# A nanobody against a Mycobacterium simiae complex DUF2267 protein

A loop phenylalanine, set among helices rich in acidic residues, marked this site on the DUF2267 domain-containing protein from Mycobacterium simiae complex. The binder was a nanobody (VHH). All structures and outcomes here were computed from models of the interface, and none was measured.

Target sequence, possibly a single domain: MRYEEFISSVAERSGLFEGDAVAVTRATLTTLAERISGGEARDLAAQLPSPLQDALLPTDEEAEAFSFDEFVNRVAERSGRDTEAAEAAVNAVMATIRDAVTEGEFDNLLSQLPTEFQRLGAQ

Starting nanobody: QVQLQESGGGLVQPGGSLRLSCAASGSISSNDWMGWYRQAPGKQREPVAISNRLGKTKYAEPVKGRFTISRDNAQNKVYLQMNSLKPEDTAVYYCWLLNFEWELQSWGQGTQVTVSS

Predicted structure:
């Protein structure tokens, strides 16, 4: 998936303007990089548009084990949104990731995330 | 690489009008999206209006019907006509652009708009 297609998909799914879609996409990827292993972050990044890959650069090889609620709170803070808007943005980004990567890569990603993501990703 | 220069800000009374202008200079002759964001004191930057190369527009709800965005693609310029200004429109207005092919997002320095009696 090209960068334009990715950002346009996030904008359409969330109802955000394209500049805000860029911001929430990067906030979500940065938070993913903290929540998943360094190996999974690199595997995911390899299947994303190149302008987004640096948002998935892990600071540590080990994942932080935080909840779905904490995930949404971090995205809210990083994107300057309330938690309801941040959750909607996370859902839009995750749905776009599902379209951008192989089914096997998406399954690997979900296997490292809180179970709430499986429900959101299925929708 | 790309420099954005805003002009047209100032002080106006409620109900007044201003026209903001922004010119993009540098190696890029056209951009996929151009537009305007604003930031009031103590608030986060928020979208105002954006337009793509084909003239598709998006407006924030508070400005619909009062503000009009337009572009000059040949000169890499974007304009914001602001009518029926309210005190709530007081903010620093930032020009913004997005070019997907060059993987570039850029912001201007901002121009102050103050709506006060």
């Amino acid at each position: 998936m090209r960068y334009e297609e990715f950002i346009s998909s996030v904008a359409e799914r969330s109802g955000l303007f394209e500049g805000d879609a860029v911001a929430v996409t990067r906030a979500t990827l940065t938070t993913l990089a903290e929540r998943i292993s360094g190996g999974e972050a690199r595997d995911l990044a390899a299947q994303l548009p190149s302008p987004l890959q640096d948002a998935l650069l892990p600071t540590d090889e080990e994942a932080e084990a935080f909840s779905f609620d904490e995930f949404v709170n971090r995205v809210a803070e990083r994107s300057g949104r309330d938690t309801e808007a941040a959750e909607a943005a996370v859902n839009a980004v995750m749905a776009t990731i599902r379209d951008a990567v192989t089914e096997g890569e998406f399954d690997n990603l979900l296997s490292q995330l809180p179970t709430e993501f499986q429900r959101l990703g299925a929708q | 690489q790309v420099q954005l220069q805003e002009s047209g800000g100032g002080l106006v009374q409620p109900g007044g009008s201003l026209r903001l202008s922004c010119a993009a200079s540098g190696s890029i002759s056209s951009n996929d999206w151009m537009g305007w964001y604003r930031q009031a004191p103590g608030k986060q930057r928020e979208p105002v209006a954006i337009s793509n190369r084909l003239g598709k527009t998006k407006y924030a709800e508070p400005v619909k019907g009062r503000f009009t965005i337009s572009r000059d693609n040949a000169q890499n310029k974007v304009y914001l006509q602001m009518n029926s200004l309210k005190p709530e429109d007081t903010a620093v207005y930032y020009c913004w652009l997005l070019n997907f092919e060059w993987e570039l997002q850029s912001w201007g320095q901002g121009t102050q708009v103050t709506v006060s009696s």

Numbering runs sequentially along each chain, without an antibody scheme. Initially, the binder's Pro47, Ile50 and Lys58 surrounded that phenylalanine, target Phe17. Binder Tyr37 hydrogen-bonded to target Asp20, while CDR3 reached the helices at target Tyr3, Val22 and Pro51. Each round edited the template, meaning the best design so far, and was compared with it.

## CDR2 and CDR3 along the site

Round 1 paired Ile50Thr with Gln105Arg, and predicted binding was greatly reduced. Ile50 in CDR2 had rested against target Phe17, while Gln105 in CDR3 had grazed target Gly19 and Val22. Threonine offers an aromatic ring less hydrocarbon surface, which may have mattered, but the variant could not be placed reliably.

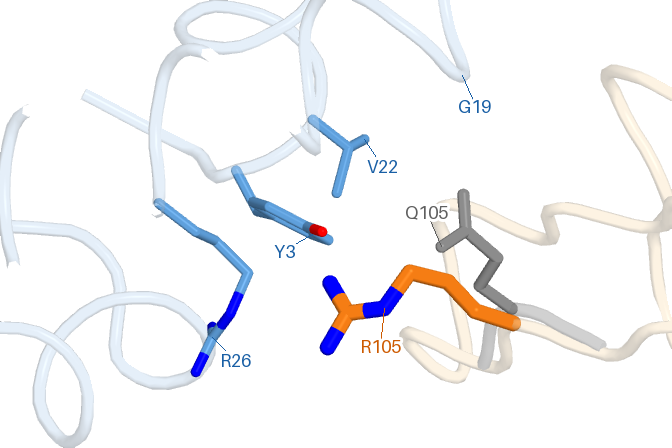
Gln105Arg laid onto the template's pose, with the old side chain gray, the new one orange, and target Tyr3, Gly19, Val22 and Arg26 blue. Each close-up shows one of several predicted models, with close polar atoms joined by dashes; the discussion ignores those that don't recur across predictions.

Phe100Leu and Glu103Asn, both in CDR3, ranked far lower in round 2. Phe100 had covered target Tyr3, Glu4 and Ile7, and Glu103 had touched target Pro51. No dependable pose emerged, though leucine plausibly covered less of that helix than the ring had.

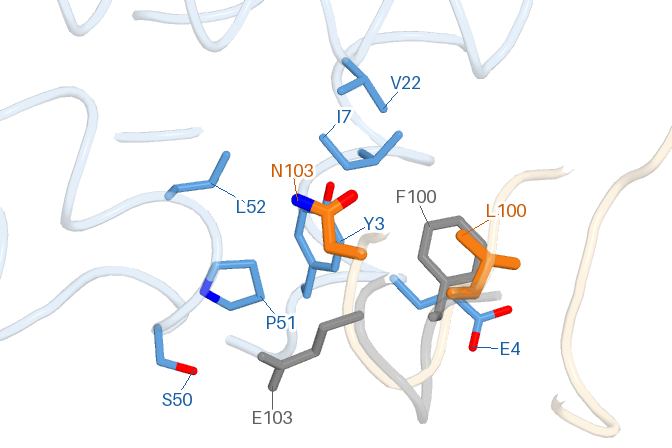
Phe100Leu and Glu103Asn on the template's pose, near target Tyr3, Glu4, Ile7 and Pro51.

In round 3, Lys58Asp, Phe100His and Gln105Ile sharply reduced predicted binding. Lys58 in CDR2 had both lain against target Phe17 and formed a salt bridge with target Glu18. Aspartate would be expected to repel that glutamate, and histidine made position 100 more polar, but the pose was too uncertain to check either effect.

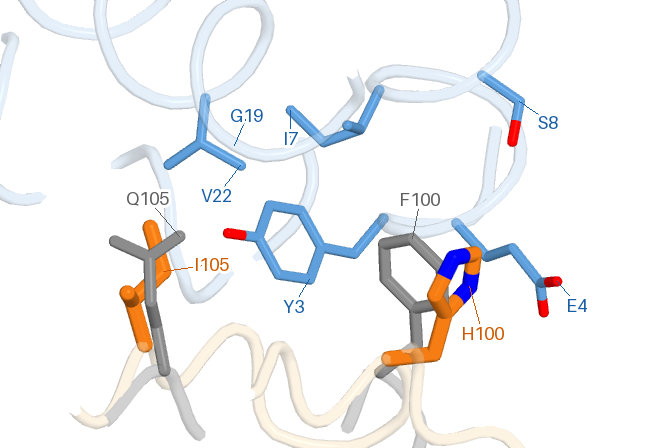
Phe100His and Gln105Ile on the template's pose, near target Tyr3, Glu4, Ile7, Gly19 and Val22.

## The loop around target Phe17

Round 4 introduced Ile50His and Tyr59Ile in CDR2 and ranked lower. His50 still met target Phe17, position 59 still only brushed it, and binder Lys58 gained a hydrogen bond to the backbone of target Leu16. These contacts did not explain the drop, although histidine may be too polar a neighbour for the ring.

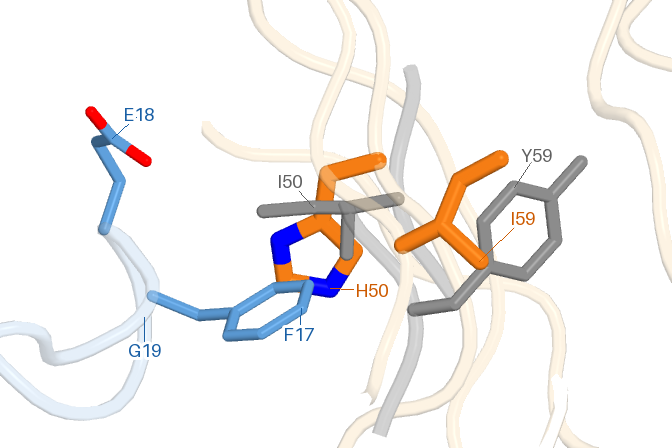
Ile50His and Tyr59Ile beside target Phe17, Glu18 and Gly19.

With Ile50Asp, Glu103His and Gln105Gly, round 5 ranked far lower. Asp50 stayed against target Phe17 but brought a negative charge close to target Glu18, a likely penalty. His103 touched target Tyr3 as well as Pro51, and Gly105 made no lasting contact. Binder Lys58 again hydrogen-bonded to the target Leu16 backbone, so that bond was no sign of a better design.

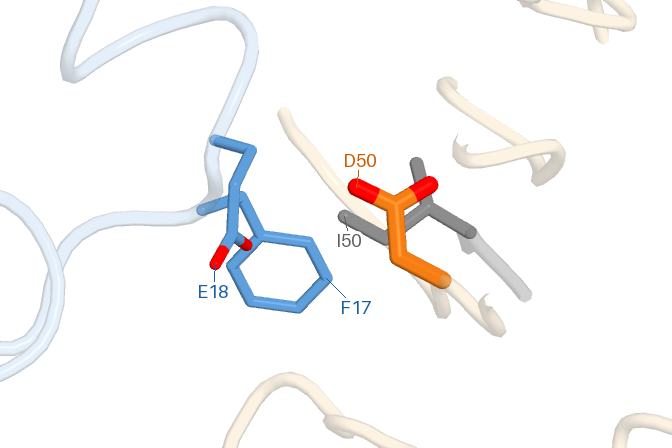
Ile50Asp next to target Phe17 and Glu18.

Round 6 combined Trp33Tyr, Lys58Phe and Tyr59Leu, and predicted binding was much reduced. Trp33 in CDR1 had leaned on target Glu18, and Tyr59 had only skimmed target Phe17. A smaller ring at 33 and no charge at 58 probably weakened the hold on Glu18, though the model settled on no clear arrangement.

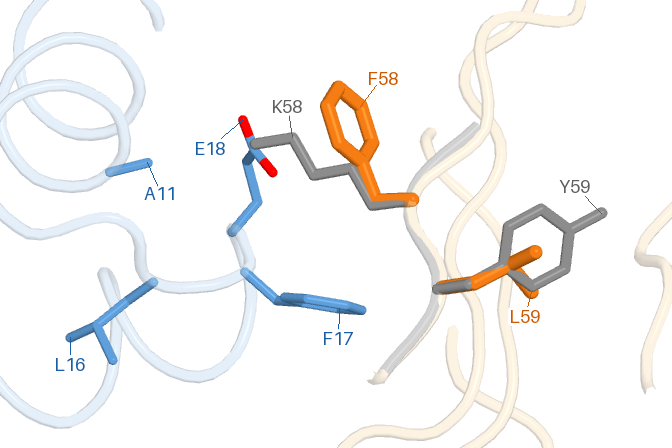
Lys58Phe and Tyr59Leu on the template's pose, near target Ala11, Leu16, Phe17 and Glu18.

## The helical face and the adjoining loop

Tyr59Ala, Trp96Ile and Phe100Ile ranked lower in round 7. Trp96 in CDR3 had lain over target Glu18 and Gly19, but neither new isoleucine held a contact, and Ala59 only grazed target Phe17. The pose shifted: binder Trp33 left target Glu18, and binder Glu103 left target Pro51. Binder Glu101 instead met target Tyr3 and Pro51, hydrogen-bonding to Tyr3 through its own backbone, which apparently did not make up for the losses.

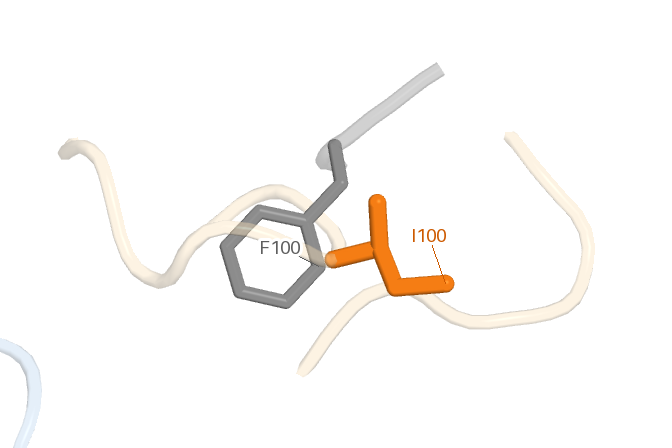
Phe100Ile with the old binder laid onto the new pose, where no target residue is close enough to draw.

Round 8 made Ile50Leu, Tyr59Trp and Phe100Tyr, and predicted binding was reduced. Leu50 remained against target Phe17, Trp59 touched it only lightly, and Tyr100 still covered target Tyr3, Glu4 and Ile7. With the same partners throughout, the contacts left the result unexplained.

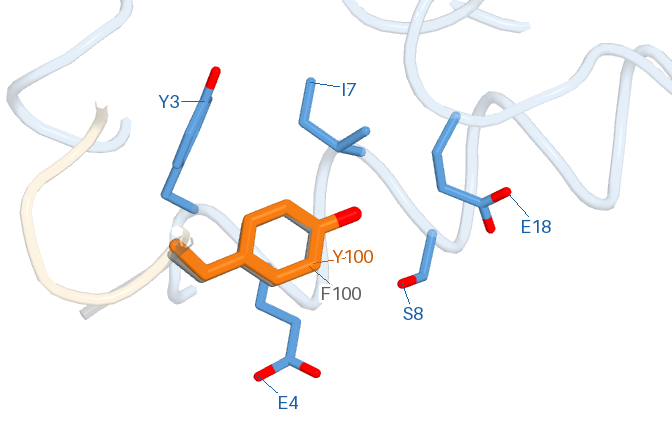
Phe100Tyr against target Tyr3, Glu4, Ile7, Ser8 and Glu18.

For round 9, Ile50Thr was joined by Leu98Ala, and the design ranked far lower. Leu98 in CDR3 had made a hydrophobic contact with target Val22, as Ile50 had with target Phe17. Shortening both side chains presumably stripped away nonpolar surface, but no trustworthy pose was available to confirm it.

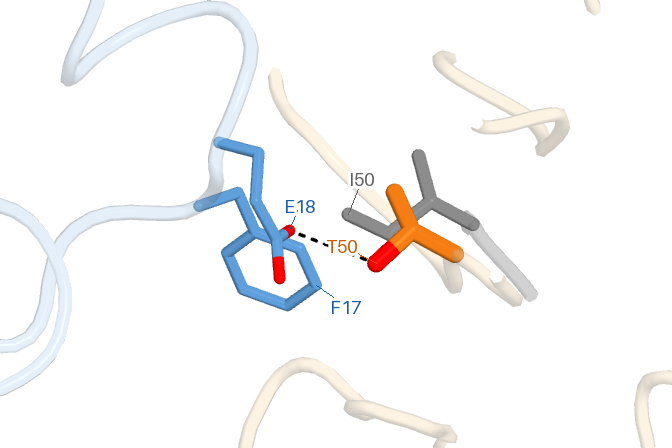
Ile50Thr near target Phe17 and Glu18.

Trp33Phe, Leu98Ile and Phe100Met greatly reduced predicted binding in round 10. The original residues had met target Glu18, Val22 and the Tyr3 helix respectively, while the variant's placement was uncertain. All the replacements were hydrophobic, suggesting that shape also mattered at one or more of these positions.

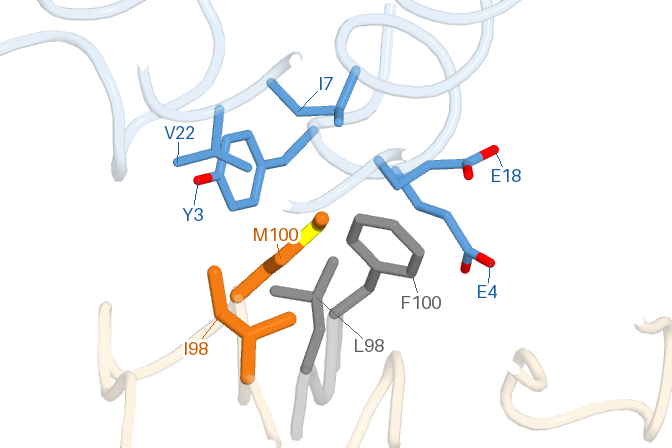
Phe100Met and Leu98Ile near target Tyr3, Glu4, Ile7, Glu18 and Val22.

Round 11, with Phe100His and Glu103Asp, ranked far lower. Histidine put a smaller, polar ring where phenylalanine had met target Tyr3, Glu4 and Ile7. Aspartate kept the charge but shortened the side chain that had reached target Pro51. Either could have contributed, as the complex was not modelled with any certainty.

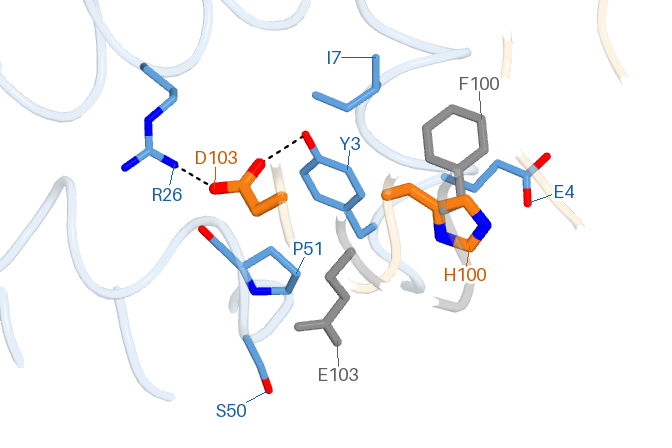
Glu103Asp and Phe100His near target Tyr3, Glu4, Ile7 and Pro51.

Predicted binding was heavily reduced by Lys58His and Phe100Tyr in round 12, and the pose was unresolved. Tyr100 had kept its contacts in round 8, which cast suspicion on position 58. Short and mostly neutral, histidine would struggle to replace lysine's contact with target Phe17 and its salt bridge to target Glu18.

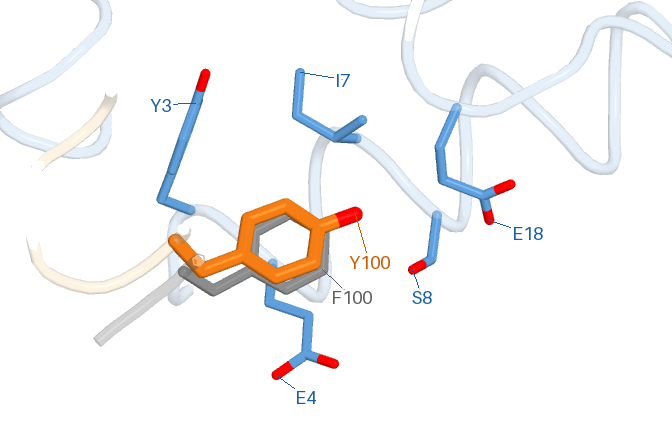
Phe100Tyr near target Tyr3, Glu4, Ile7, Ser8 and Glu18.

## Around target Gly19 and Pro51

Round 13 combined Lys56Arg, Tyr59Val and Trp96Glu, and predicted binding was improved. Position 56 in CDR2 stayed clear of the target, and Val59 brushed target Phe17 as tyrosine had. Glu96 gave up tryptophan's packing against target Glu18 and Gly19, keeping only a light touch on Gly19, while framework Tyr37 gained contact with target Phe17. Less bulk may have let the binder settle against the loop, although the smaller Ile96 had not brought that gain in round 7. All three edits entered the template.

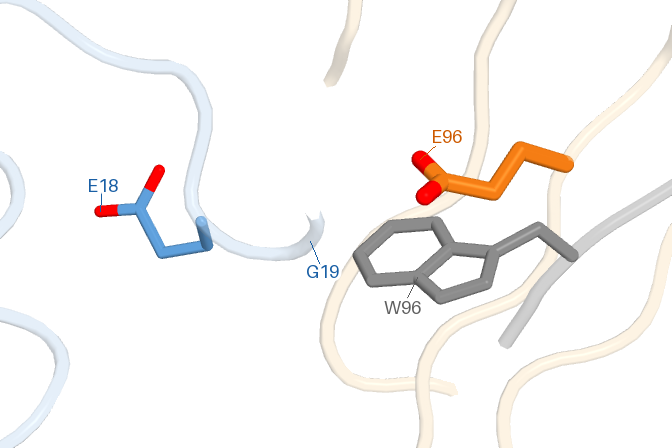
Trp96Glu beside target Glu18 and Gly19.

Trp102Tyr and Glu103Ala ranked higher in round 14 and were both carried forward. Neither aromatic at CDR3 position 102 held a target contact. Ala103 met target Tyr3 as well as Pro51, where glutamate had met only the proline. A small nonpolar group plausibly suited these rings, since His103 had touched both in a design that ranked far lower. The alanine was never tested alone, however.

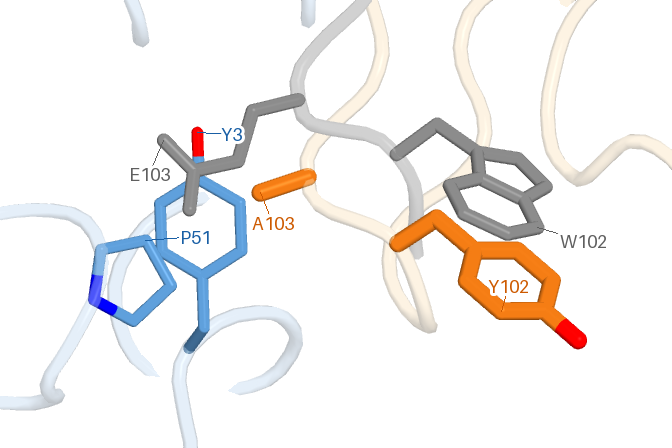
Glu103Ala and Trp102Tyr with target Tyr3 and Pro51.

In round 15, Ser30Asp, Arg53Leu and Glu96Trp ranked far lower. Ser30 in CDR1 and Arg53 in CDR2 had made no stable target contact, and Glu96 had only grazed target Gly19. No reliable pose was found. Restored bulk may have crowded the loop, but the starting design had accommodated Trp96, so the other edits could equally have been responsible.

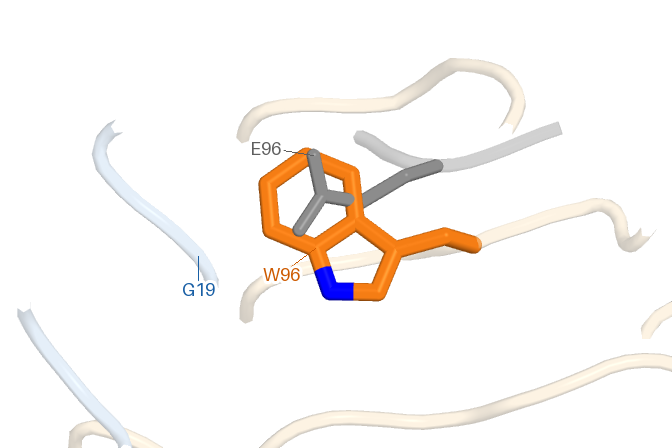
Glu96Trp near target Gly19.

## CDR1, the acidic residues and their neighbours

Asp32Arg with Lys58Leu strongly reduced predicted binding in round 16. In the starting model, Asp32 in CDR1 had sat near the like-charged target Glu4, so arginine looked complementary. Leucine, however, could not preserve the salt bridge from position 58 to target Glu18. That loss may have outweighed any benefit, though the variant's position remained in doubt.

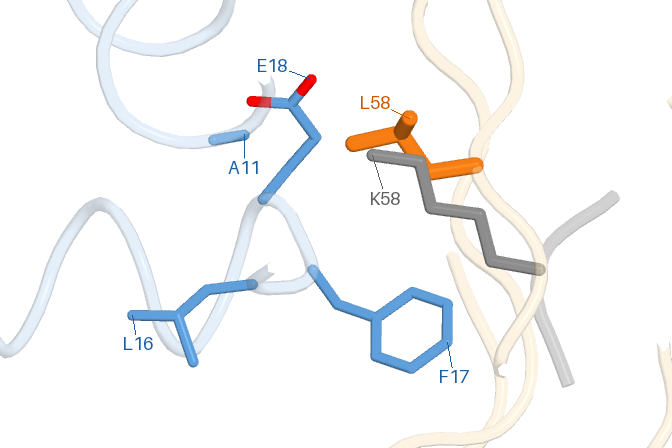
Lys58Leu near target Ala11, Leu16, Phe17 and Glu18.

Round 17 brought Trp33Phe and Ala103Gly, and ranked far lower. Phe33 still lay against target Glu18, but Gly103 kept only faint contact with target Tyr3 and Pro51. Binder Tyr37 lost target Phe17, and binder Phe100 lost a contact it had by then acquired with target Glu18. Removing the methyl group and shrinking the ring seemed together to loosen the interface.

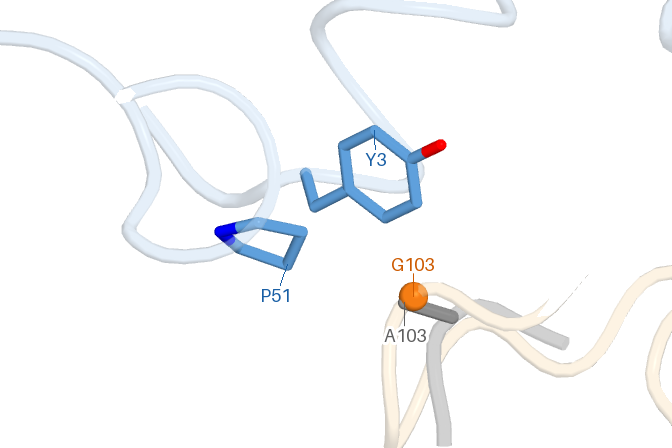
Ala103Gly beside target Tyr3 and Pro51.

Predicted binding was improved in round 18 by Asn31Asp and Asn99Ser, which both joined the template. Position 99 in CDR3 had no steady partner before or after. In CDR1, Asn31 had also lacked one, whereas Asp31 came near the like-charged target Glu4 as binder Asp32 ceased to be close to it. One unfavourable pairing replaced another, so the contacts did not account for the gain.

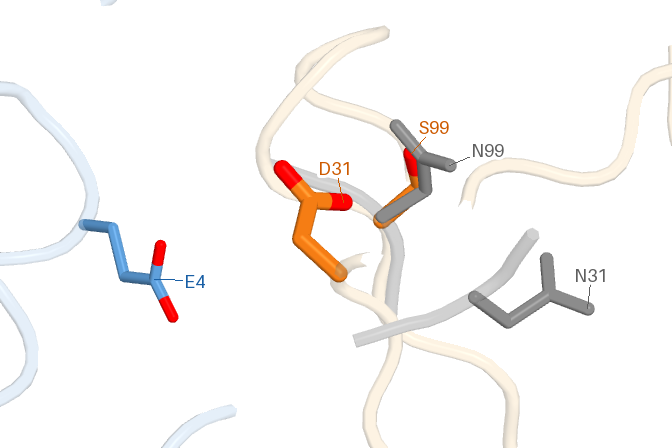
Asn31Asp and Asn99Ser with target Glu4, the old binder laid onto the new pose.

## What the predictions favor at this interface

The round 18 design was the best overall, ranking far higher than the start, with a confidently predicted interface. It carried Asn31Asp, Lys56Arg, Tyr59Val, Trp96Glu, Asn99Ser, Trp102Tyr and Glu103Ala.

Final nanobody: QVQLQESGGGLVQPGGSLRLSCAASGSISSDDWMGWYRQAPGKQREPVAISNRLGRTKVAEPVKGRFTISRDNAQNKVYLQMNSLKPEDTAVYYCELLSFEYALQSWGQGTQVTVSS

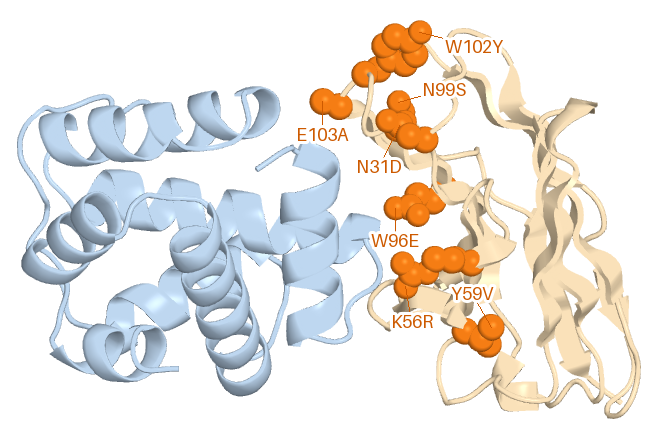
The final complex, with the target pale blue, the binder pale orange and side chains that differ from the start as orange spheres.

Every round changed several residues, so preferences at single positions remain inferences. Around target Phe17, the predictions favored nonpolar surface from binder Ile50, Pro47 and Tyr37, with Tyr37 also hydrogen-bonding to target Asp20. At target Glu18, they favored the broad ring of binder Trp33 and the long, positive Lys58, whose replacements all came in designs that ranked far lower.

On the helices, they favored binder Leu98 against target Val22, Phe100 across target Tyr3, Glu4 and Ile7, and a small nonpolar Ala103 against target Tyr3 and Pro51. Binder positions 59 and 96 could do without large aromatics.

The changes to avoid, by these predictions, were removing the charge at binder position 58, putting polar or acidic residues at 50, and trimming 103 to glycine. Even conservative substitutions at binder positions 33, 50, 98 and 100 appeared only in designs that ranked lower.